# Reshaping a nanobody against a PemK/MazF toxin

A lone tryptophan near the N terminus marked the binding site on this target, a PemK/MazF family toxin from a type II toxin-antitoxin system of Methanomicrobiales. The binder was a 121-residue nanobody. All structures and binding effects described here were computed, and none was measured.

Target sequence: MCGRSTHTEGWRMTEPAQGSIILVDFSYSNQSQSKVRPALVVSNSRYNRISRDVIVMKITSRKPKMMAVGLTNADLSTGSLDHSSFVQADGIYALEKDLICDTIGIVNAAKMREIQNLVSELFSPDSE

Starting nanobody: QVQLVESGGGLVQAGGSLRLSCTASGYISSIYILAWYRQAPGKERELVAAILSSGGTKYADSVKGRFTISRDNTKNTVSLQMDSLKPEDTAVYYCNALKAGYDDYPPEEFWGQGTQVTVSS

Predicted starting complex, target first:
């Protein structure tokens, strides 16, 4: 369904909130099939309201080699996933809101704090 | 594995109402998009309505204002309220679930067996 269009055309969607797990339709260049992937909105509400983009982290079913944060249904305040997953906390990118197909859940505050701590360490200044 | 079971079809006079229900016998997470399709004799199967886990909806133009799709995630059900029925709504109605895939989990699509809706003039 979402794979019939790379946009949310024809759907009524609400503004994504920080901590939202969203579905995004990424088309591959080879055009074999549309692929829908989950992502975590990490940008705050002020940014999300003003910008045409949200800032997201990649969600994967395989554990990344580094910066992996486990994500299970116990970490969600709403919604559900079929499989234990991982947030790739260094897999950060900007995403145009128009590419969002659905919002399927919200990550709880404790897990969001865990993720923020990892990113803060990643961006910490080099020491001598 | 997800199995979808429809109910609520039948014969109704034009102008009448029916409510279709579809219950999943397997686990349905928020990653599923749920929908109703229909197929009339001699025609291709067409989307009637779809609903996202967020509650977002989409309708075929021919049913807008008359049909309402709803979803109850706690009961693993999707329903289609059909009002102001017309003879041209006569079809087999199919419940559909589309699970988004990622990485090792390819997308999956599931269909019910269908339920007949017949609208007499």
């Amino acid at each position: 369904m979402c794979g019939r269009s790379t946009h949310t055309e024809g759907w009524r969607m609400t503004e994504p909130a920080q901590g939202s797990i969203i579905l995004v339709d990424f088309s591959y260049s080879n055009q074999s099939q549309s692929k829908v992937r989950p992502a975590l909105v990490v940008s705050n509400s002020r940014y999300n309201r003003i910008s045409r983009d949200v800032i997201v982290m990649k969600i994967t079913s395989r554990k990344p080699k580094m910066m992996a944060v486990g994500l299970t249904n116990a970490d969600l305040s709403t919604g559900s996933l079929d499989h234990s997953s991982f947030v790739q906390a260094d897999g950060i990118y900007a995403l145009e809101k128009d590419l969002i197909c659905d919002t399927i859940g919200i990550v709880n505050a404790a897990k969001m704090r865990e993720i923020q701590n990892l990113v803060s360490e990643l961006f910490s200044p080099d020491s001598e | 594995q997800v199995q979808l079971v429809e109910s609520g079809g039948g014969l109704v006079q034009a102008g009448g109402s029916l409510r279709l229900s579809c219950t999943a016998s397997g686990y349905i997470s928020s990653i599923y998009i749920l929908a109703w399709y229909r197929q009339a004799p001699g025609k291709e199967r067409e989307l009637v309505a779809a609903i996202l886990s967020s509650g977002g909806t989409k309708y075929a133009d021919s049913v807008k204002g008359r049909f309402t799709i709803s979803r109850d995630n706690t009961k693993n059900t999707v329903s289609l309220q059909m009002d102001s029925l017309k003879p041209e709504d006569t079809a087999v109605y199919y419940c559909n679930a589309l699970k988004a895939g990622y990485d090792d989990y390819p997308p999956e699509e599931f269909w019910g067996q269908g339920t007949q809706v017949t609208v007499s003039s």

Each variant made two replacements in the template, meaning the best design so far. Replacements always refer to the nanobody, and numbering runs sequentially along each chain.

## Ser53→Arg and Leu98→Phe

This pair was predicted to lower affinity. Ser53 in CDR2 had hydrogen-bonded to target Asp102 and Thr103, while Leu98 in CDR3 had rested on target Met1. The variant could not be placed reliably on the toxin, leaving the cause unclear.

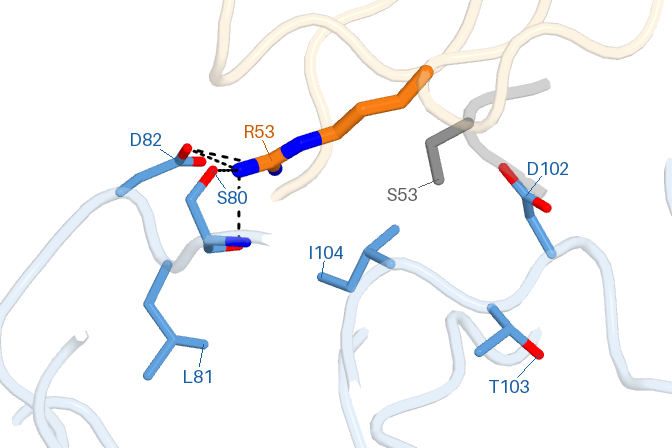
Ser53→Arg, with the old side chain gray, the new one orange, and target residues including Asp102 and Thr103 blue. Only one of the repeated predictions is pictured each time, with dashes for its possible hydrogen bonds; some don't hold up in repeat predictions, and the text doesn't count them.

## Ser30→Gly and Tyr102→Trp

With these in place, modelled binding was worse than the template's. Ser30 in CDR1 had hydrogen-bonded to target Ser80 and Ile104, and Tyr102 in CDR3 to target Ser85. Again, no trustworthy arrangement emerged to explain the loss.

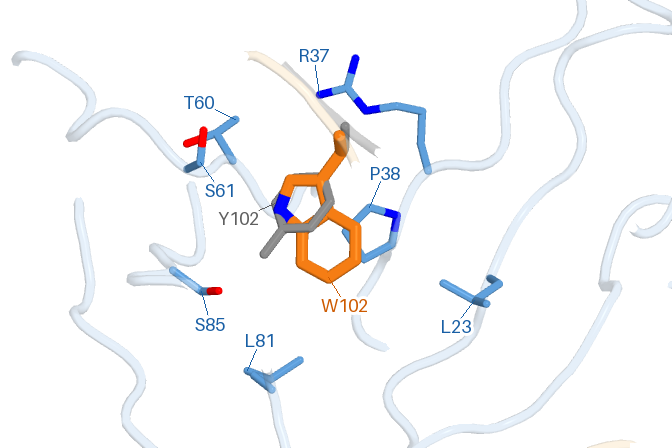
Tyr102→Trp near target Arg37, Pro38 and Ser85.

## Ser53→Phe and Tyr102→Trp

This variant was a stronger predicted binder and became the template. Phe53 traded serine's side-chain hydrogen bonds for packing against target Thr78, Gly79 and Ile104, keeping its backbone bond to target Asp102. Trp102 lost the bond to target Ser85 but lay against target Leu23, Pro38 and His83. Burying more nonpolar surface may have outweighed the lost bonds.

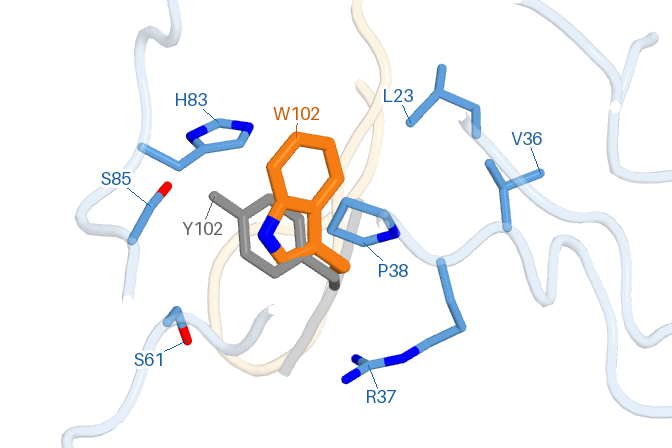
Tyr102→Trp among target Leu23, Pro38 and His83.

## Leu98→Phe and Tyr105→His

Computed affinity turned out higher, and both CDR3 replacements were carried forward. Leu98 had only grazed target Met1, whereas Phe98 settled against target Gly3 and Arg4, perhaps holding the N-terminal segment better. His105 kept tyrosine's contacts with target Ser61 and His83 but lost Ser84.

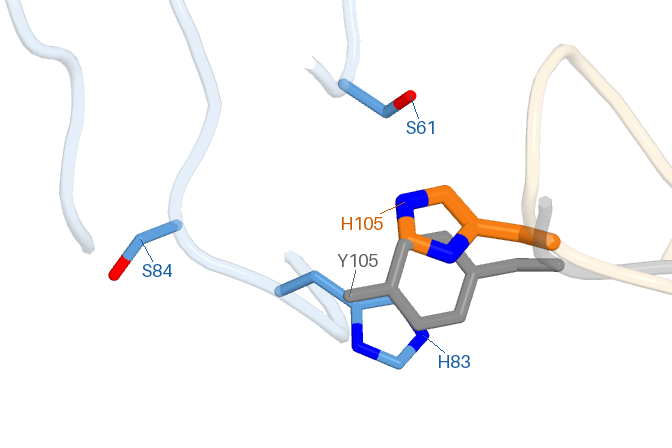
Tyr105→His beside target Ser61, His83 and Ser84.

## Phe98→Glu and His105→Tyr

The prediction classed this pair as affinity-lowering. Glu98 found no lasting partner, suggesting that a carboxylate was a poor substitute for the ring, even with target Arg4 in the region. Tyr105 touched the same residues as histidine had, and the nanobody shifted on the toxin.

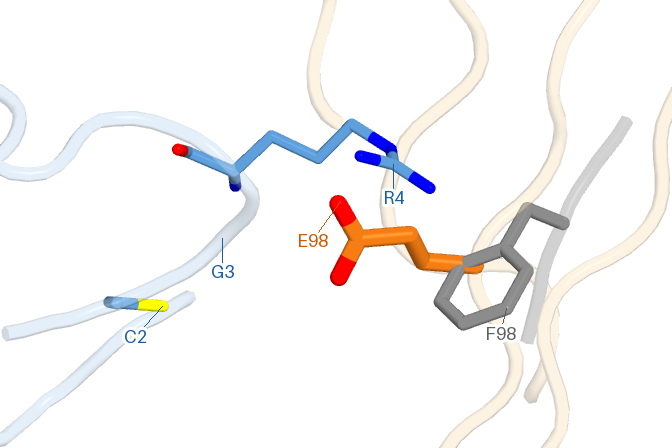
Phe98→Glu near target Gly3 and Arg4.

## Ser29→Asp and Gly56→Arg

With these replacements, the toxin was expected to be held less well. Ser29 in CDR1 had hydrogen-bonded to target Asp82. Asp29 bonded to that residue's backbone but brought two negative charges close together. Repulsion may have outweighed the gains in CDR2, where Arg56 reached target Trp11, Arg12 and Met13.

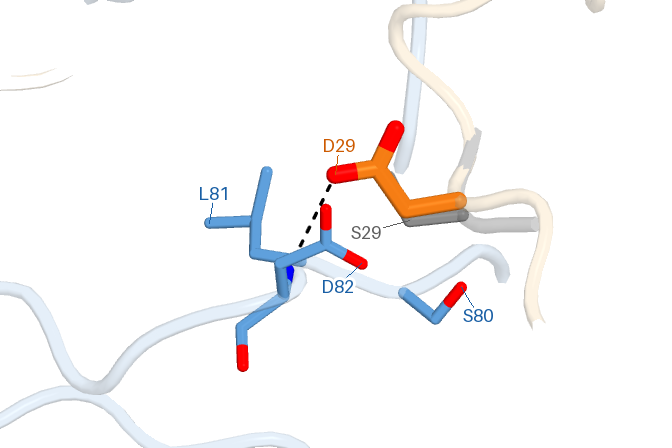
Ser29→Asp beside target Leu81 and Asp82.

## Leu52→Ile and Asp103→Leu

Set against the template, this was a far weaker predicted binder. Ile52 in CDR2 still touched target Trp11 and Asp102. In CDR3, however, Asp103 had formed a salt bridge with target Arg37 and a hydrogen bond to the backbone of target Ser61. Leucine could supply neither, making it the likelier cause.

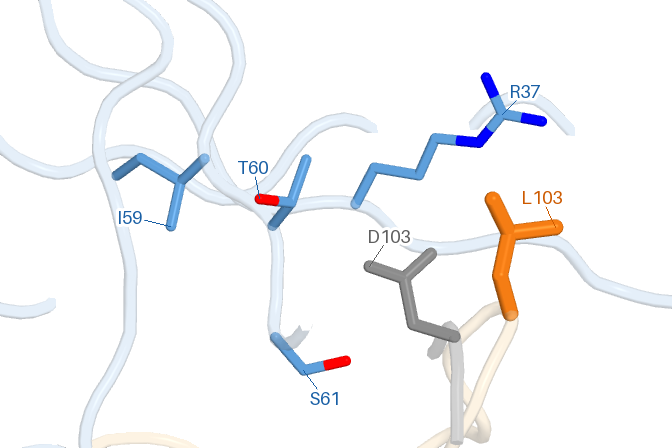
Asp103→Leu near target Arg37 and Ser61.

## Ile31→Val and Ala100→Gly

Predicted affinity fell. Ile31 in CDR1 had leaned on target Leu23 and Ile104, and Ala100 in CDR3 on target Val36. Each replacement removed one carbon and left only glancing contact, probably loosening the hydrophobic fit despite new backbone bonds from nanobody Gly101.

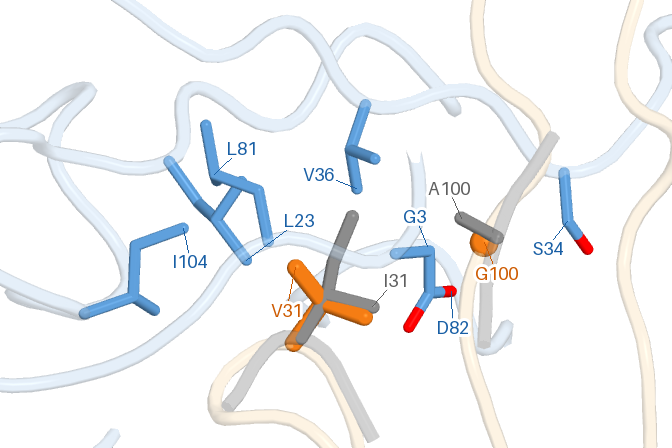
Ile31→Val and Ala100→Gly with target Leu23, Val36 and Ile104.

## Tyr27→Phe and Asn96→Ser

This pair was modelled as lowering affinity. Without its hydroxyl, Phe27 in CDR1 still touched target Ser80 but lost hydrogen bonds to target Asn73, Ser80 and Leu81. The shorter Ser96 in CDR3 lost asparagine's bond to target Arg4. Either loss could have mattered.

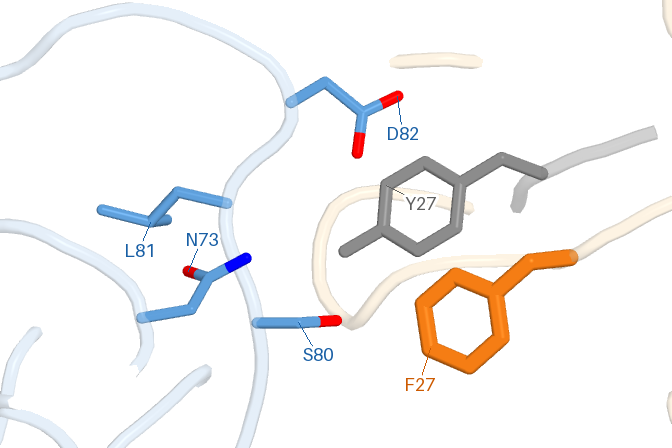
Tyr27→Phe near target Asn73, Ser80 and Leu81.

## Ser30→Val and Ala100→Met

With this pair in place, computed binding was far worse. Val30 lacked the hydroxyl that had bonded to the backbones of target Ser80 and Ile104, and its main-chain bonding moved from target Ser80 to Asp82. Met100 touched target Leu23 instead of Val36. Disruption of serine's network was a plausible cause.

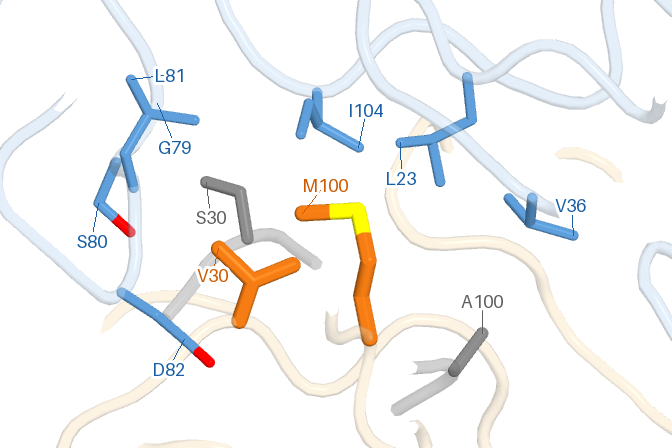
Ser30→Val and Ala100→Met with target Leu23, Val36, Ser80 and Ile104.

## Ile28→Leu and Ser30→Ile

This CDR1 variant was predicted to be a much weaker binder than the template. Position 28 had little target contact before or after. Ile30 rested on target Gly79 and Ser80 without any of serine's hydrogen bonds, suggesting that nonpolar bulk could not replace them.

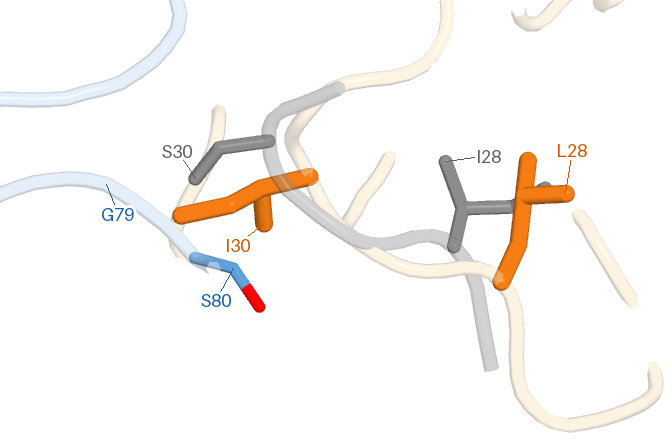
Ser30→Ile and Ile28→Leu near target Gly79 and Ser80, with the old nanobody overlaid on the new pose.

## Ser30→Asn and Asp104→Tyr

Modelled affinity came out far lower. Asn30 still bonded to the backbones of target Ser80 and Ile104, but its own backbone bonds were lost, as was neighboring Ser29's packing. Even a polar side chain may have been too large here. Tyr104 in CDR3 kept aspartate's contact with target Arg62.

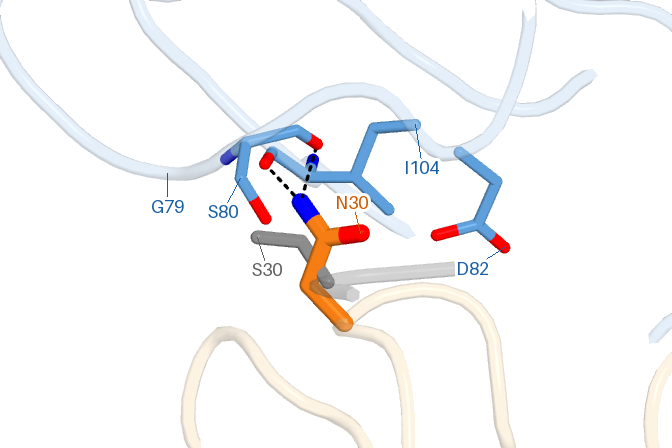
Ser30→Asn beside target Ser80 and Ile104.

## Ser54→Thr and Phe98→Tyr

These replacements were predicted to lower affinity sharply. Thr54 in CDR2 exchanged serine's hydrogen bonds to target Asp102 for contact with target Thr103. Tyr98 stayed on target Arg4 and bonded to the backbone of target Cys2, but left Gly3. The new contacts apparently did not compensate.

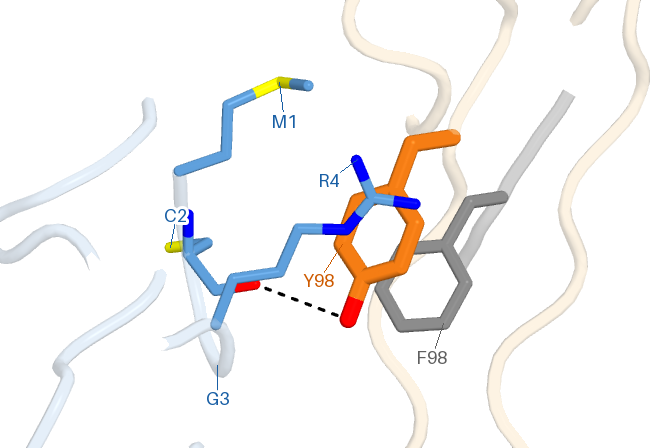
Phe98→Tyr with target Cys2, Gly3 and Arg4.

## Ser29→Lys and Lys58→Asn

With these in place, the toxin was engaged less well in the model. Despite its complementary charge, Lys29 formed no salt bridge with target Asp82 and lost serine's hydrogen bond to it, a possible reason for the decline. In CDR2, Asn58 touched target Trp11, whereas lysine had touched Thr8.

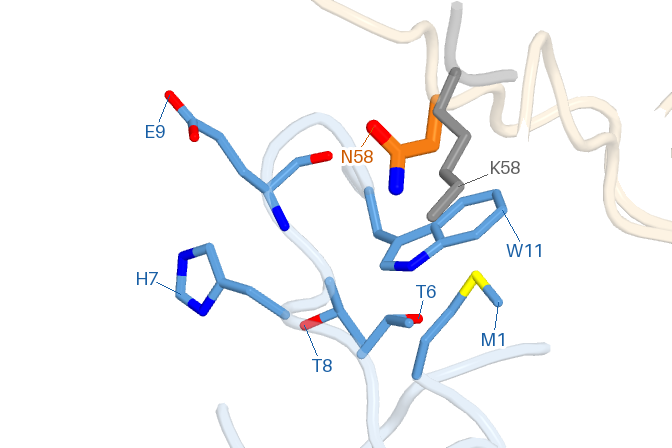
Lys58→Asn near target Thr8 and Trp11.

## Phe53→Tyr and Phe98→Leu

Against the template, this was a far weaker computed binder. Tyr53 kept most of phenylalanine's contacts but lost target Thr78, while Leu98 left target Gly3 and Arg4 for Met1. Nanobody Ser30 also lost its backbone bonds to target Ser80, so the damage may have spread to CDR1.

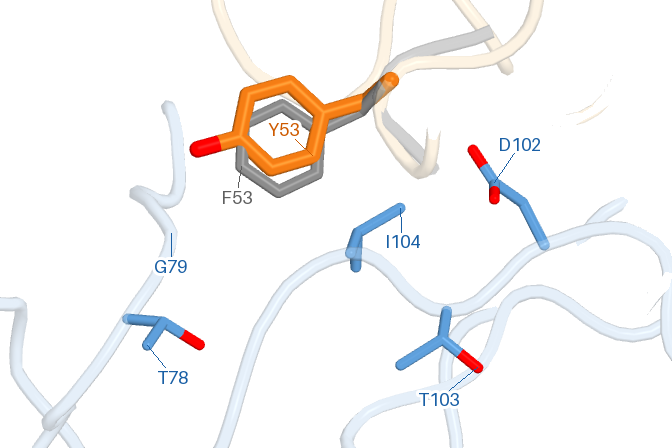
Phe53→Tyr beside target Thr78, Gly79 and Ile104.

## Ile31→Phe and Thr57→Ala

Predicted affinity rose, and this variant became the template. Phe31 kept isoleucine's contacts with target Leu23 and Ile104 and added Pro38, Leu81 and Asp82, apparently covering a largely hydrophobic patch more fully. Position 57 in CDR2 merely brushed target Trp11 before and after, so Phe31 was the likelier contributor, though it was never tested alone.

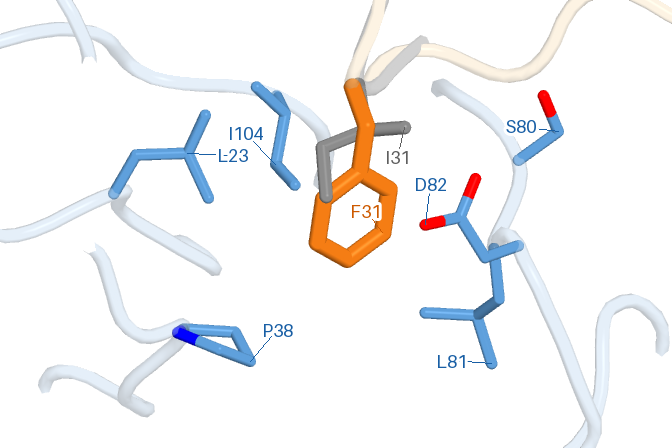
Ile31→Phe among target Leu23, Pro38, Leu81 and Ile104.

## Phe31→Asn and Ile33→Trp

The prediction marked this CDR1 pair as strongly affinity-lowering. Asn31 hydrogen-bonded to target Ser80 and Asp82 but abandoned the hydrophobic patch. Trp33 lost isoleucine's hold on target Met1 and Cys2, and the nanobody shifted. Lost packing at both positions probably contributed.

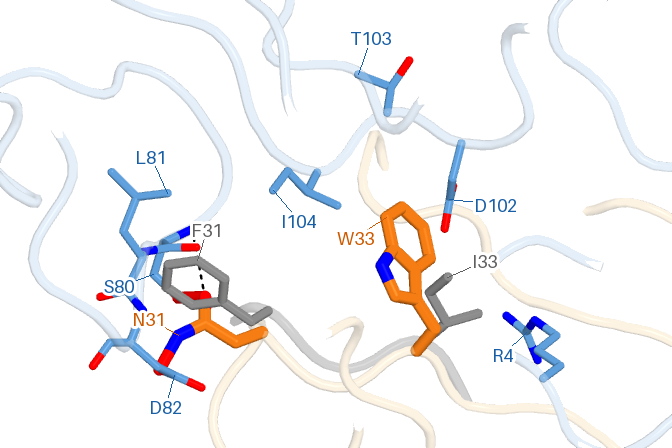
Phe31→Asn and Ile33→Trp near target Arg4, Ser80 and Asp82, with the old nanobody overlaid on the new pose.

## The best design and what the toxin favored

The best design combined Ile31→Phe, Ser53→Phe, Thr57→Ala, Leu98→Phe, Tyr102→Trp and Tyr105→His, and was predicted to bind far better than the starting nanobody.

Final sequence: QVQLVESGGGLVQAGGSLRLSCTASGYISSFYILAWYRQAPGKERELVAAILFSGGAKYADSVKGRFTISRDNTKNTVSLQMDSLKPEDTAVYYCNAFKAGWDDHPPEEFWGQGTQVTVSS

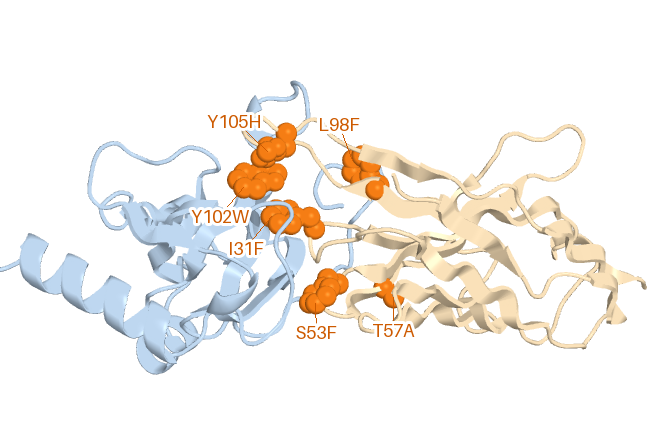
The final complex, with the target pale blue, the nanobody pale orange, and side chains differing from the start as orange spheres.

Because replacements came in pairs, preferences at single positions remained inferences. The predictions favored aromatic packing: Phe31 on the patch around target Leu23, Phe53 against target Gly79 and Ile104, Phe98 along target Gly3 and Arg4, and Trp102 by target Pro38, with His105 beside target His83.

They also favored keeping the polar anchors: Tyr27's hydroxyl toward target Asn73, small serines at 29, 30 and 54 for target Asp82, Ser80 and Asp102 respectively, and acidic Asp103 opposite target Arg37. Predicted binding suffered in variants that replaced Ser30, shrank position 31, put a charge at 29 or 98, or traded the salt bridge at 103 for a hydrophobic side chain.